The target was a DUF192 domain-containing protein from the Parcubacteria group.

Target sequence: MGGEVFVYDVADTYLLREQGLSGRDQLDPGSGMIFVFPKDDQYGFWMKDMRFSIDIIWLDSRYRIVDVKKDATPASYPEIFSPSQSARYVAEVRAGFFEERHLKIGDTLEILR

Starting binder sequence: MAIDVDVDPENKRASVTIPVDSEEDLKMYKELAMDFAKKIAKFRLGSDRFRFEYTYSNGVLTVDASAL

The predicted pose of the binder on its target:
Amino acid sequence: MGGEVFVYDVADTYLLREQGLSGRDQLDPGSGMIFVFPKDDQYGFWMKDMRFSIDIIWLDSRYRIVDVKKDATPASYPEIFSPSQSARYVAEVRAGFFEERHLKIGDTLEILR
Amino acid sequence: MAIDVDVDPENKRASVTIPVDSEEDLKMYKELAMDFAKKIAKFRLGSDRFRFEYTYSNGVLTVDASAL
Repeated sequence: MGGEVFVYDVADTYLLREQGLSGRDQLDPGSGMIFVFPKDDQYGFWMKDMRFSIDIIWLDSRYRIVDVKKDATPASYPEIFSPSQSARYVAEVRAGFFEERHLKIGDTLEILR
Repeated sequence: MAIDVDVDPENKRASVTIPVDSEEDLKMYKELAMDFAKKIAKFRLGSDRFRFEYTYSNGVLTVDASAL
């Protein structure tokens, strides 16, 4: 189902996670950002300074999808999106990724570097 | 952009950290961070009553919710 290799930028420090994809003009096809957190928690995300829409996918420590915000738009700022369960990783990917890949809650998202 | 969260159940505390570019936005961000911290604290700590503390330093707002 989702065995393809994708190149993800990694945000594994406070500063990188704070920056996220903000300020970028676009995401290349097959690109995204994986946020790595030091512990399981219900991390919030918003579209501050974003220039394009994205899907936000919250993952547990085993990369299992626990929640998703599909088509988060720049106009939604300052709304904070947060998951219904704790997450360890979050993937920010192009809008439509989740639906186009027929992903669902409980699926494991393959993250390769 | 990620909004950092730290829950410390041992000390009954939930913390939310938001970058704030301008002090003019600080009132709005305090309200957003407080609402988010309440949501997390109720969910993770199981309390309905909290004491809030706010710290703004080096462009970063931290809101701590401590369960009463």

All structures and outcomes here came from computation, and none was measured in an experiment.

## Mutant 1

The binder's proline 19 was changed to alanine and phenylalanine 36 to leucine. Pro19 had rested against the target's Glu18, and Phe36, in the first helix, against its Gly44, Ile80 and Ser82.

The mutant ranked about level with the starting design, which remained the current lead. Ala19 still met Glu18, while Leu36 only grazed Ile80 and Ser82. A new contact between the binder's Met28 and the target's Pro78 may have offset that loss.

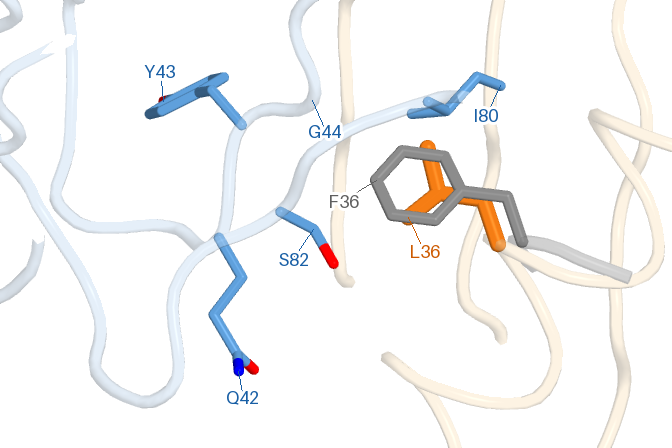
Phenylalanine 36 to leucine near the target's Gly44, Ile80 and Ser82, with the old side chain gray, the new one orange and target residues blue. In every panel, a dashed line is a polar contact in that particular model; the text goes by what most predictions agree on, which may be fewer bonds.

## Mutant 2

Methionine 1 became glutamine, again with phenylalanine 36 to leucine. At the start of the binder's first strand, Met1 had touched the target's Glu18, Trp46 and Lys48 and paired with the backbone of Trp46.

The ranking hardly moved, and neither substitution was kept. Gln1 preserved those contacts and added a hydrogen bond to Trp46, while Leu36 again made scant contact. Neither original side chain seemed indispensable.

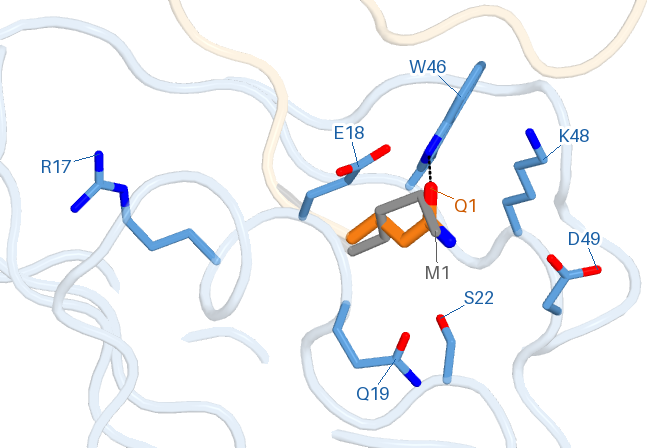
Methionine 1 to glutamine beside the target's Glu18, Trp46 and Lys48.

## Mutant 3

Further along that strand, valine 5 went to tryptophan and valine 7 to lysine. Val5 had lain against the target's Asp41 and Tyr43, and Val7 had made backbone hydrogen bonds to its Lys39 and Asp41.

By the model, this mutant was far less likely to bind. It had no reliable placement on the target. The indole may have been too bulky, or the lysine repelled by the target's Lys39.

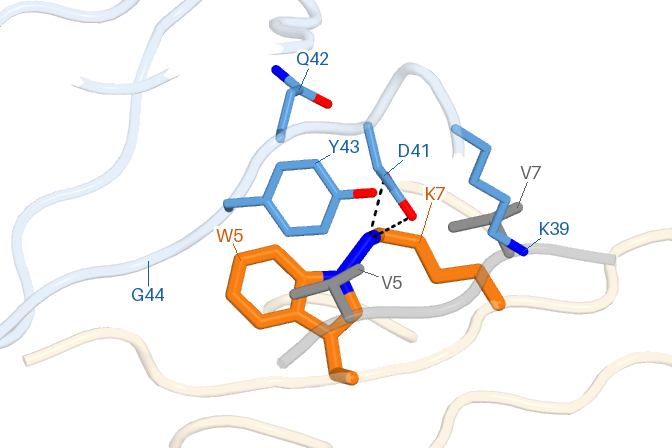
Valine 5 to tryptophan and valine 7 to lysine near the target's Lys39, Asp41 and Tyr43.

## Mutant 4

Aspartate 6 to asparagine was paired with leucine 32 to phenylalanine. Asp6 had formed a salt bridge with the target's Lys39, close to the like-charged Asp41, and the helical Leu32 had touched the target's Pro78.

The pair ranked far worse, and no dependable complex emerged. Losing the salt bridge or crowding Pro78 could each have been responsible.

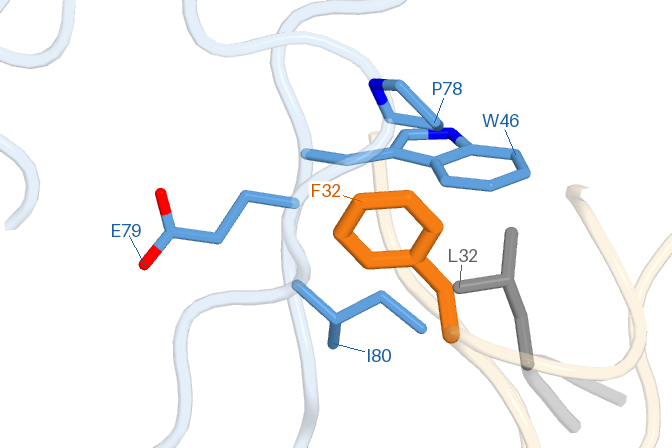
Leucine 32 to phenylalanine near the target's Trp46, Pro78 and Ile80.

## Mutant 5

Methionine 1 was changed to glycine and aspartate 4 to glutamate. Met1 had contacted the target's Glu18, Trp46 and Lys48, while Asp4 had leaned on its Tyr14.

This mutant ranked better and became the current lead. Gly1 kept only the backbone bond to Trp46, which the binder's Pro19 now also touched. Glu4 stayed on Tyr14 and formed a salt bridge with the target's Arg17. Its extra reach plausibly helped, though the glycine may have contributed too.

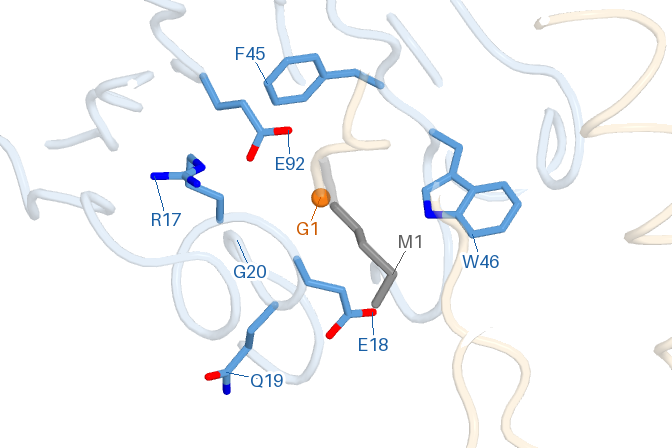
Methionine 1 to glycine near the target's Glu18 and Trp46.

## Mutant 6

Glutamate 4 became lysine and methionine 28 became valine. Glu4 had engaged the target's Tyr14 and Arg17, whereas Met28, in the helix, had only brushed its Pro78.

Predicted binding became far less likely, and the binder's position was uncertain. Putting a positive charge beside Arg17 was the likelier cause, but the valine was not tested separately.

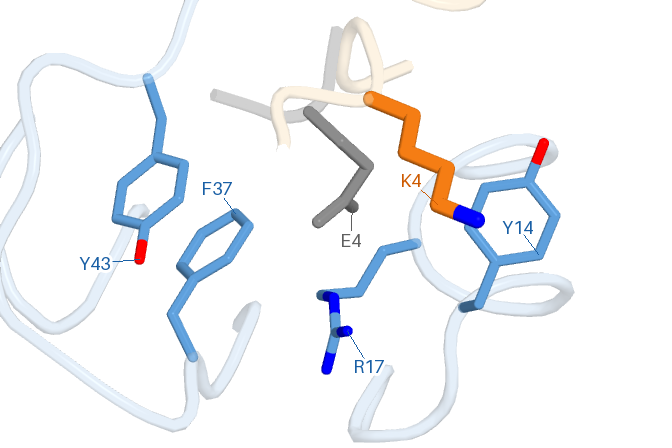
Glutamate 4 to lysine beside the target's Tyr14 and Arg17.

## Mutant 7

Valine 7 went to threonine and proline 19 to arginine. Val7 had bonded through its backbone to the target's Lys39 and Asp41 and lain against the latter. Pro19, in the second strand, had touched the target's Glu18 and Trp46.

The result ranked better and took over as the current lead. Thr7, shaped much like valine but carrying a hydroxyl, added a hydrogen bond to Asp41. Arg19 left Trp46 but gained a salt bridge to Glu18 and a backbone bond to the target's Lys48. The binder's Arg44 also bonded to the target's Ser86. Either substitution could have helped by giving an acidic residue a polar partner.

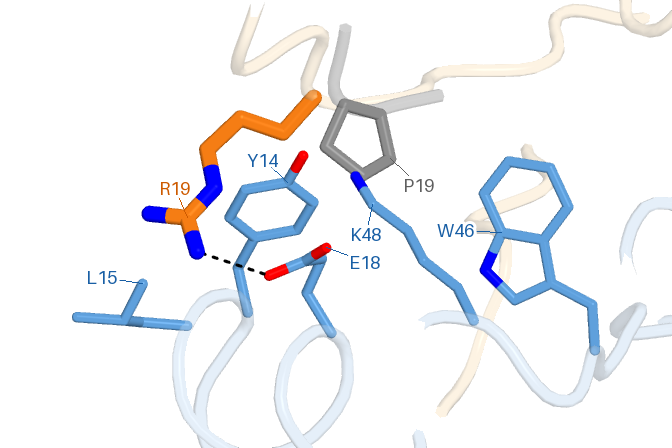
Proline 19 to arginine near the target's Glu18, Trp46 and Lys48.

## Mutant 8

Alanine 2 to proline came with isoleucine 40 to phenylalanine. Ala2 had nestled among the target's Arg17, Phe35, Phe37 and Phe45, bonding to the backbone of Arg17. Ile40, in the helix, had scarcely reached the target's Gln42.

The model ranked this mutant far worse. Pro2 kept its neighbors but lost the backbone bond, probably because proline has no amide hydrogen. Phe40 pressed on the target's Asp41 and Gln42. Although Gly1 gained a bond to the target's Glu92, the binder's Thr7, Thr17 and Lys39 all lost contacts, suggesting a wider disturbance.

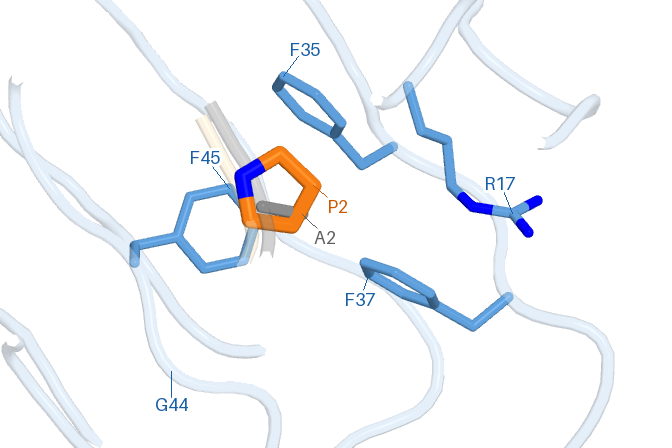
Alanine 2 to proline among the target's Arg17, Phe35, Phe37 and Phe45.

## Mutant 9

Isoleucine 3 became asparagine and aspartate 6 became tyrosine. Ile3 had paired with the backbone of the target's Gly44 and covered its Trp46 and Ile80. Asp6 had held the salt bridge to the target's Lys39.

Binding was predicted to be far less likely, with no trustworthy arrangement of the two chains. Asparagine probably suited the hydrophobic patch poorly, and tyrosine could not supply the lost charge.

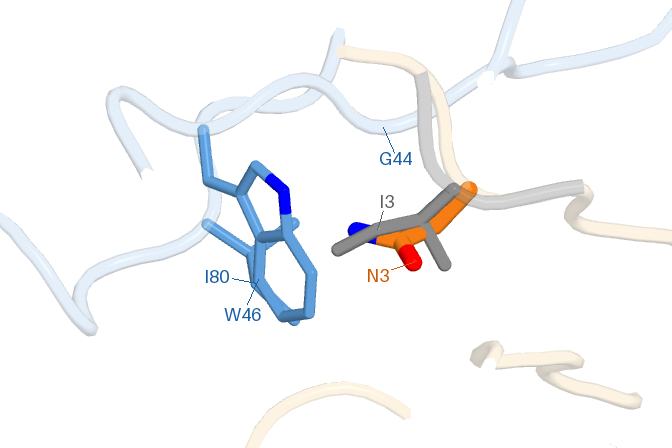
Isoleucine 3 to asparagine beside the target's Gly44, Trp46 and Ile80.

## Mutant 10

Isoleucine 3 was changed to threonine and valine 5 to leucine. Ile3 had sat on the target's Gly44, Trp46 and Ile80, and Val5 on its Asp41, Gln42 and Tyr43.

These substitutions ranked far worse and left the binding mode unresolved. Threonine offered less hydrophobic surface, and leucine favors a strand less than valine does, so either may have loosened the pairing.

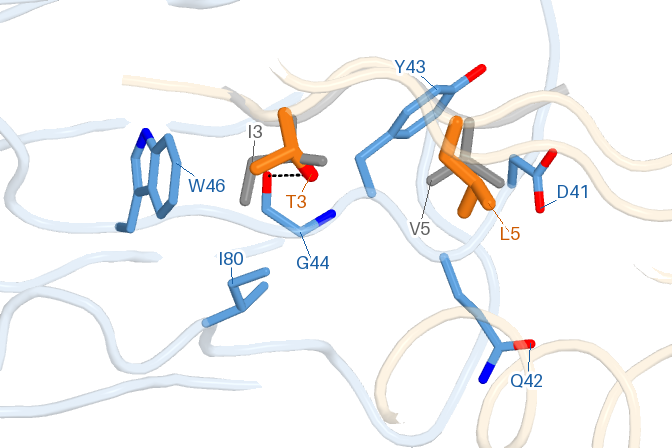
Isoleucine 3 to threonine and valine 5 to leucine along the target's Asp41 to Trp46.

## Mutant 11

In the helix, isoleucine 40 went to valine and phenylalanine 43 to asparagine. Ile40 had grazed the target's Gln42, and Phe43 had rested on it.

By the model, this mutant was more likely to bind, and it became the current lead. Val40 lightly touched the target's Asp41 and Gln42, and Asn43 hydrogen-bonded to Gln42, though the binder's Arg44 lost its bond to the target's Ser86. An amide may have suited this polar loop better than a ring, but the valine's share was unknown.

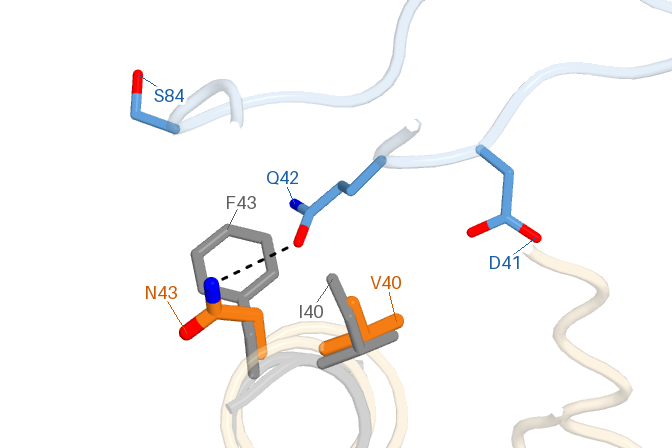
Phenylalanine 43 to asparagine and isoleucine 40 to valine near the target's Asp41 and Gln42.

## Mutant 12

Aspartate 6 to tyrosine returned, now with leucine 32 to tryptophan. Asp6 had paired with the target's Lys39, and Leu32 had met its Pro78.

The mutant ranked far worse than the current lead. Tyr6 lay against Lys39 without a salt bridge, Trp32 still touched Pro78, and the binder's Tyr29 lost a hydrogen bond to the target's Lys48. Every mutant lacking Asp6 had fared badly, which suggested that its charge mattered, although each carried a second substitution.

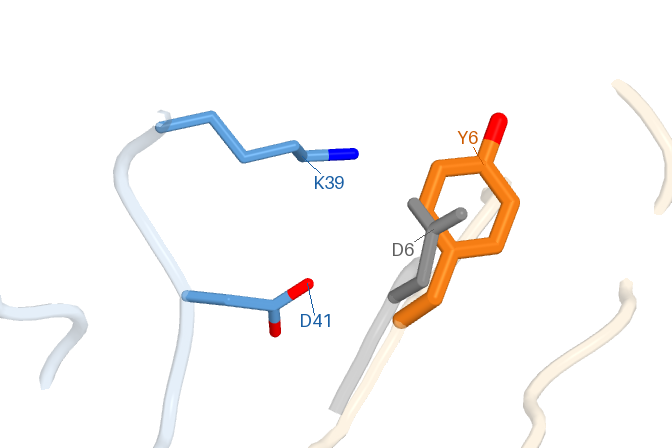
Aspartate 6 to tyrosine beside the target's Lys39 and Asp41.

## Mutant 13

Alanine 2 became threonine and glutamate 4 became isoleucine. Ala2 had fitted against the target's Arg17 and three phenylalanines, and Glu4 had engaged its Tyr14 and Arg17.

The ranking was far worse. Thr2 kept the backbone bond to Arg17 and added a bond to the target's Gly44 backbone, but lost contact with its Phe35. Ile4 retained Tyr14 without the salt bridge. A poorer fit among the aromatic rings, the missing charge, or both could explain the drop.

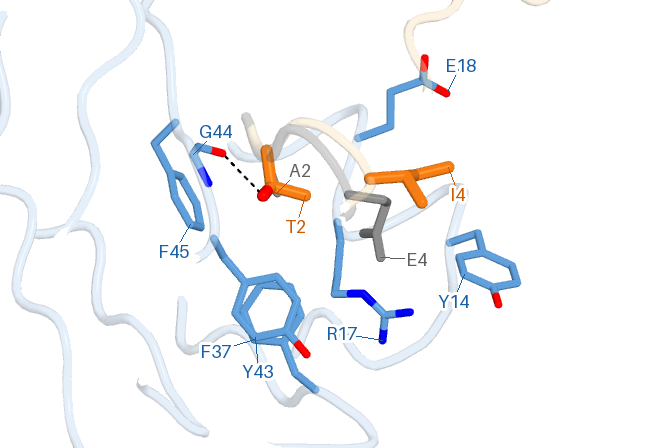
Alanine 2 to threonine and glutamate 4 to isoleucine near the target's Tyr14, Arg17, Phe37 and Phe45.

## Mutant 14

Arginine 19 went to glutamate and leucine 32 to proline. Arg19 had formed a salt bridge with the target's Glu18, and Leu32 had touched its Pro78.

Predicted binding was about as likely as before, so the current lead stood. Glu19 still met Glu18 and hydrogen-bonded to the target's Tyr14. Pro32 touched the target's Pro78 and Ile80, and the binder's Met28 settled against its Tyr77 and Pro78. These gains may have balanced the lost salt bridge and a lost bond from the binder's Lys39 to the target's Ser82.

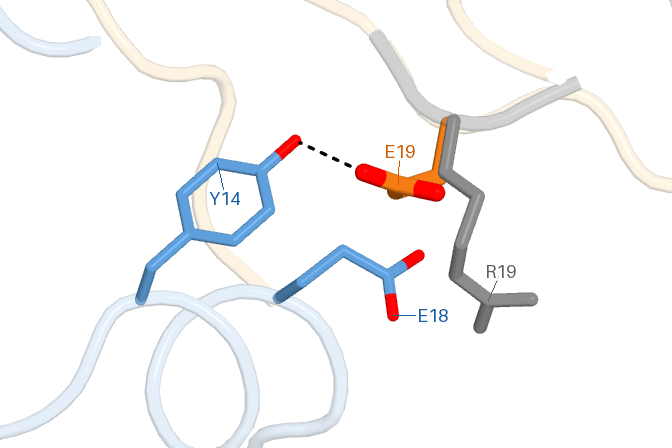
Arginine 19 to glutamate beside the target's Tyr14 and Glu18.

## Mutant 15

Arginine 19 and methionine 34 were both changed to lysine. Arg19 had paired with the target's Glu18, while Met34, in the helix, had made no consistent contact with the target.

This mutant ranked better and became the current lead. Lys19 touched Glu18 without a salt bridge, Lys34 remained outside the interface, and the binder's Tyr29 lost its bond to the target's Lys48. The contacts did not explain the gain.

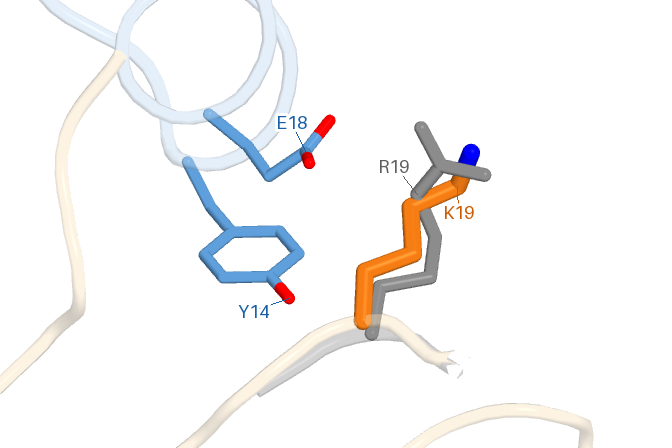
Arginine 19 to lysine beside the target's Tyr14 and Glu18.

## Mutant 16

Methionine 28 became leucine and valine 60 became isoleucine. Met28 had skimmed the target's Tyr77 and Pro78, and Val60, in the fourth strand, had just reached its Tyr14.

The ranking was essentially unchanged, and neither substitution was kept. Leu28 grazed only Pro78, while Ile60 met Tyr14 more fully. Both positions were probably too peripheral for such conservative changes to matter.

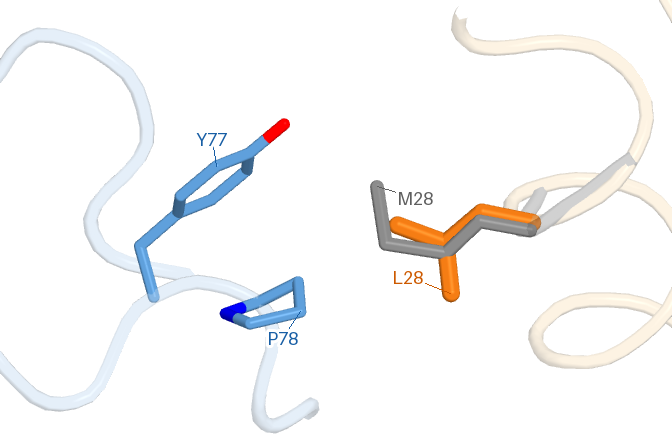
Methionine 28 to leucine near the target's Tyr77 and Pro78.

## The final design

Mutant 15 was the best overall, ranking far better than the start with a confidently predicted interface. It had acquired Gly1, Glu4, Thr7, Lys19, Lys34, Val40 and Asn43.

Final binder sequence: GAIEVDTDPENKRASVTIKVDSEEDLKMYKELAKDFAKKVAKNRLGSDRFRFEYTYSNGVLTVDASAL

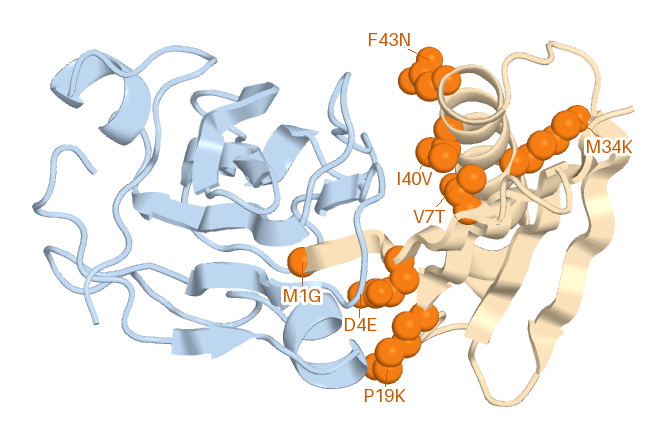
The final complex, with the target pale blue, the binder pale orange and side chains that differ from the start as orange spheres.

## What the target wants

The predictions favored a binder whose first strand made backbone bonds to the target's Trp46, Arg17, Gly44, Asp41 and Lys39. Glycine sufficed at position 1. The best designs had a small alanine at 2 against the target's phenylalanines, a hydrophobic isoleucine at 3 over its Trp46 and Ile80, and a compact valine at 5. Acidic residues at 4 and 6 paired with the target's Arg17 and Lys39, and threonine at 7 bonded to its Asp41.

The binder's helix supplied the other main surface, with Tyr29 on the target's Trp46, Leu32 on Pro78, Phe36 on Ile80, and the polar Asn43 and Arg44 at Gln42 and Asp41. Position 19 tolerated varied side chains, and position 36 accepted leucine.

The predictions disfavored mutants with proline or threonine at 2, polar residues at 3, no acid at 4 or 6, larger residues at 5, lysine at 7, or aromatics at 32 or 40. Because every substitution came with a partner, these preferences remained inferences.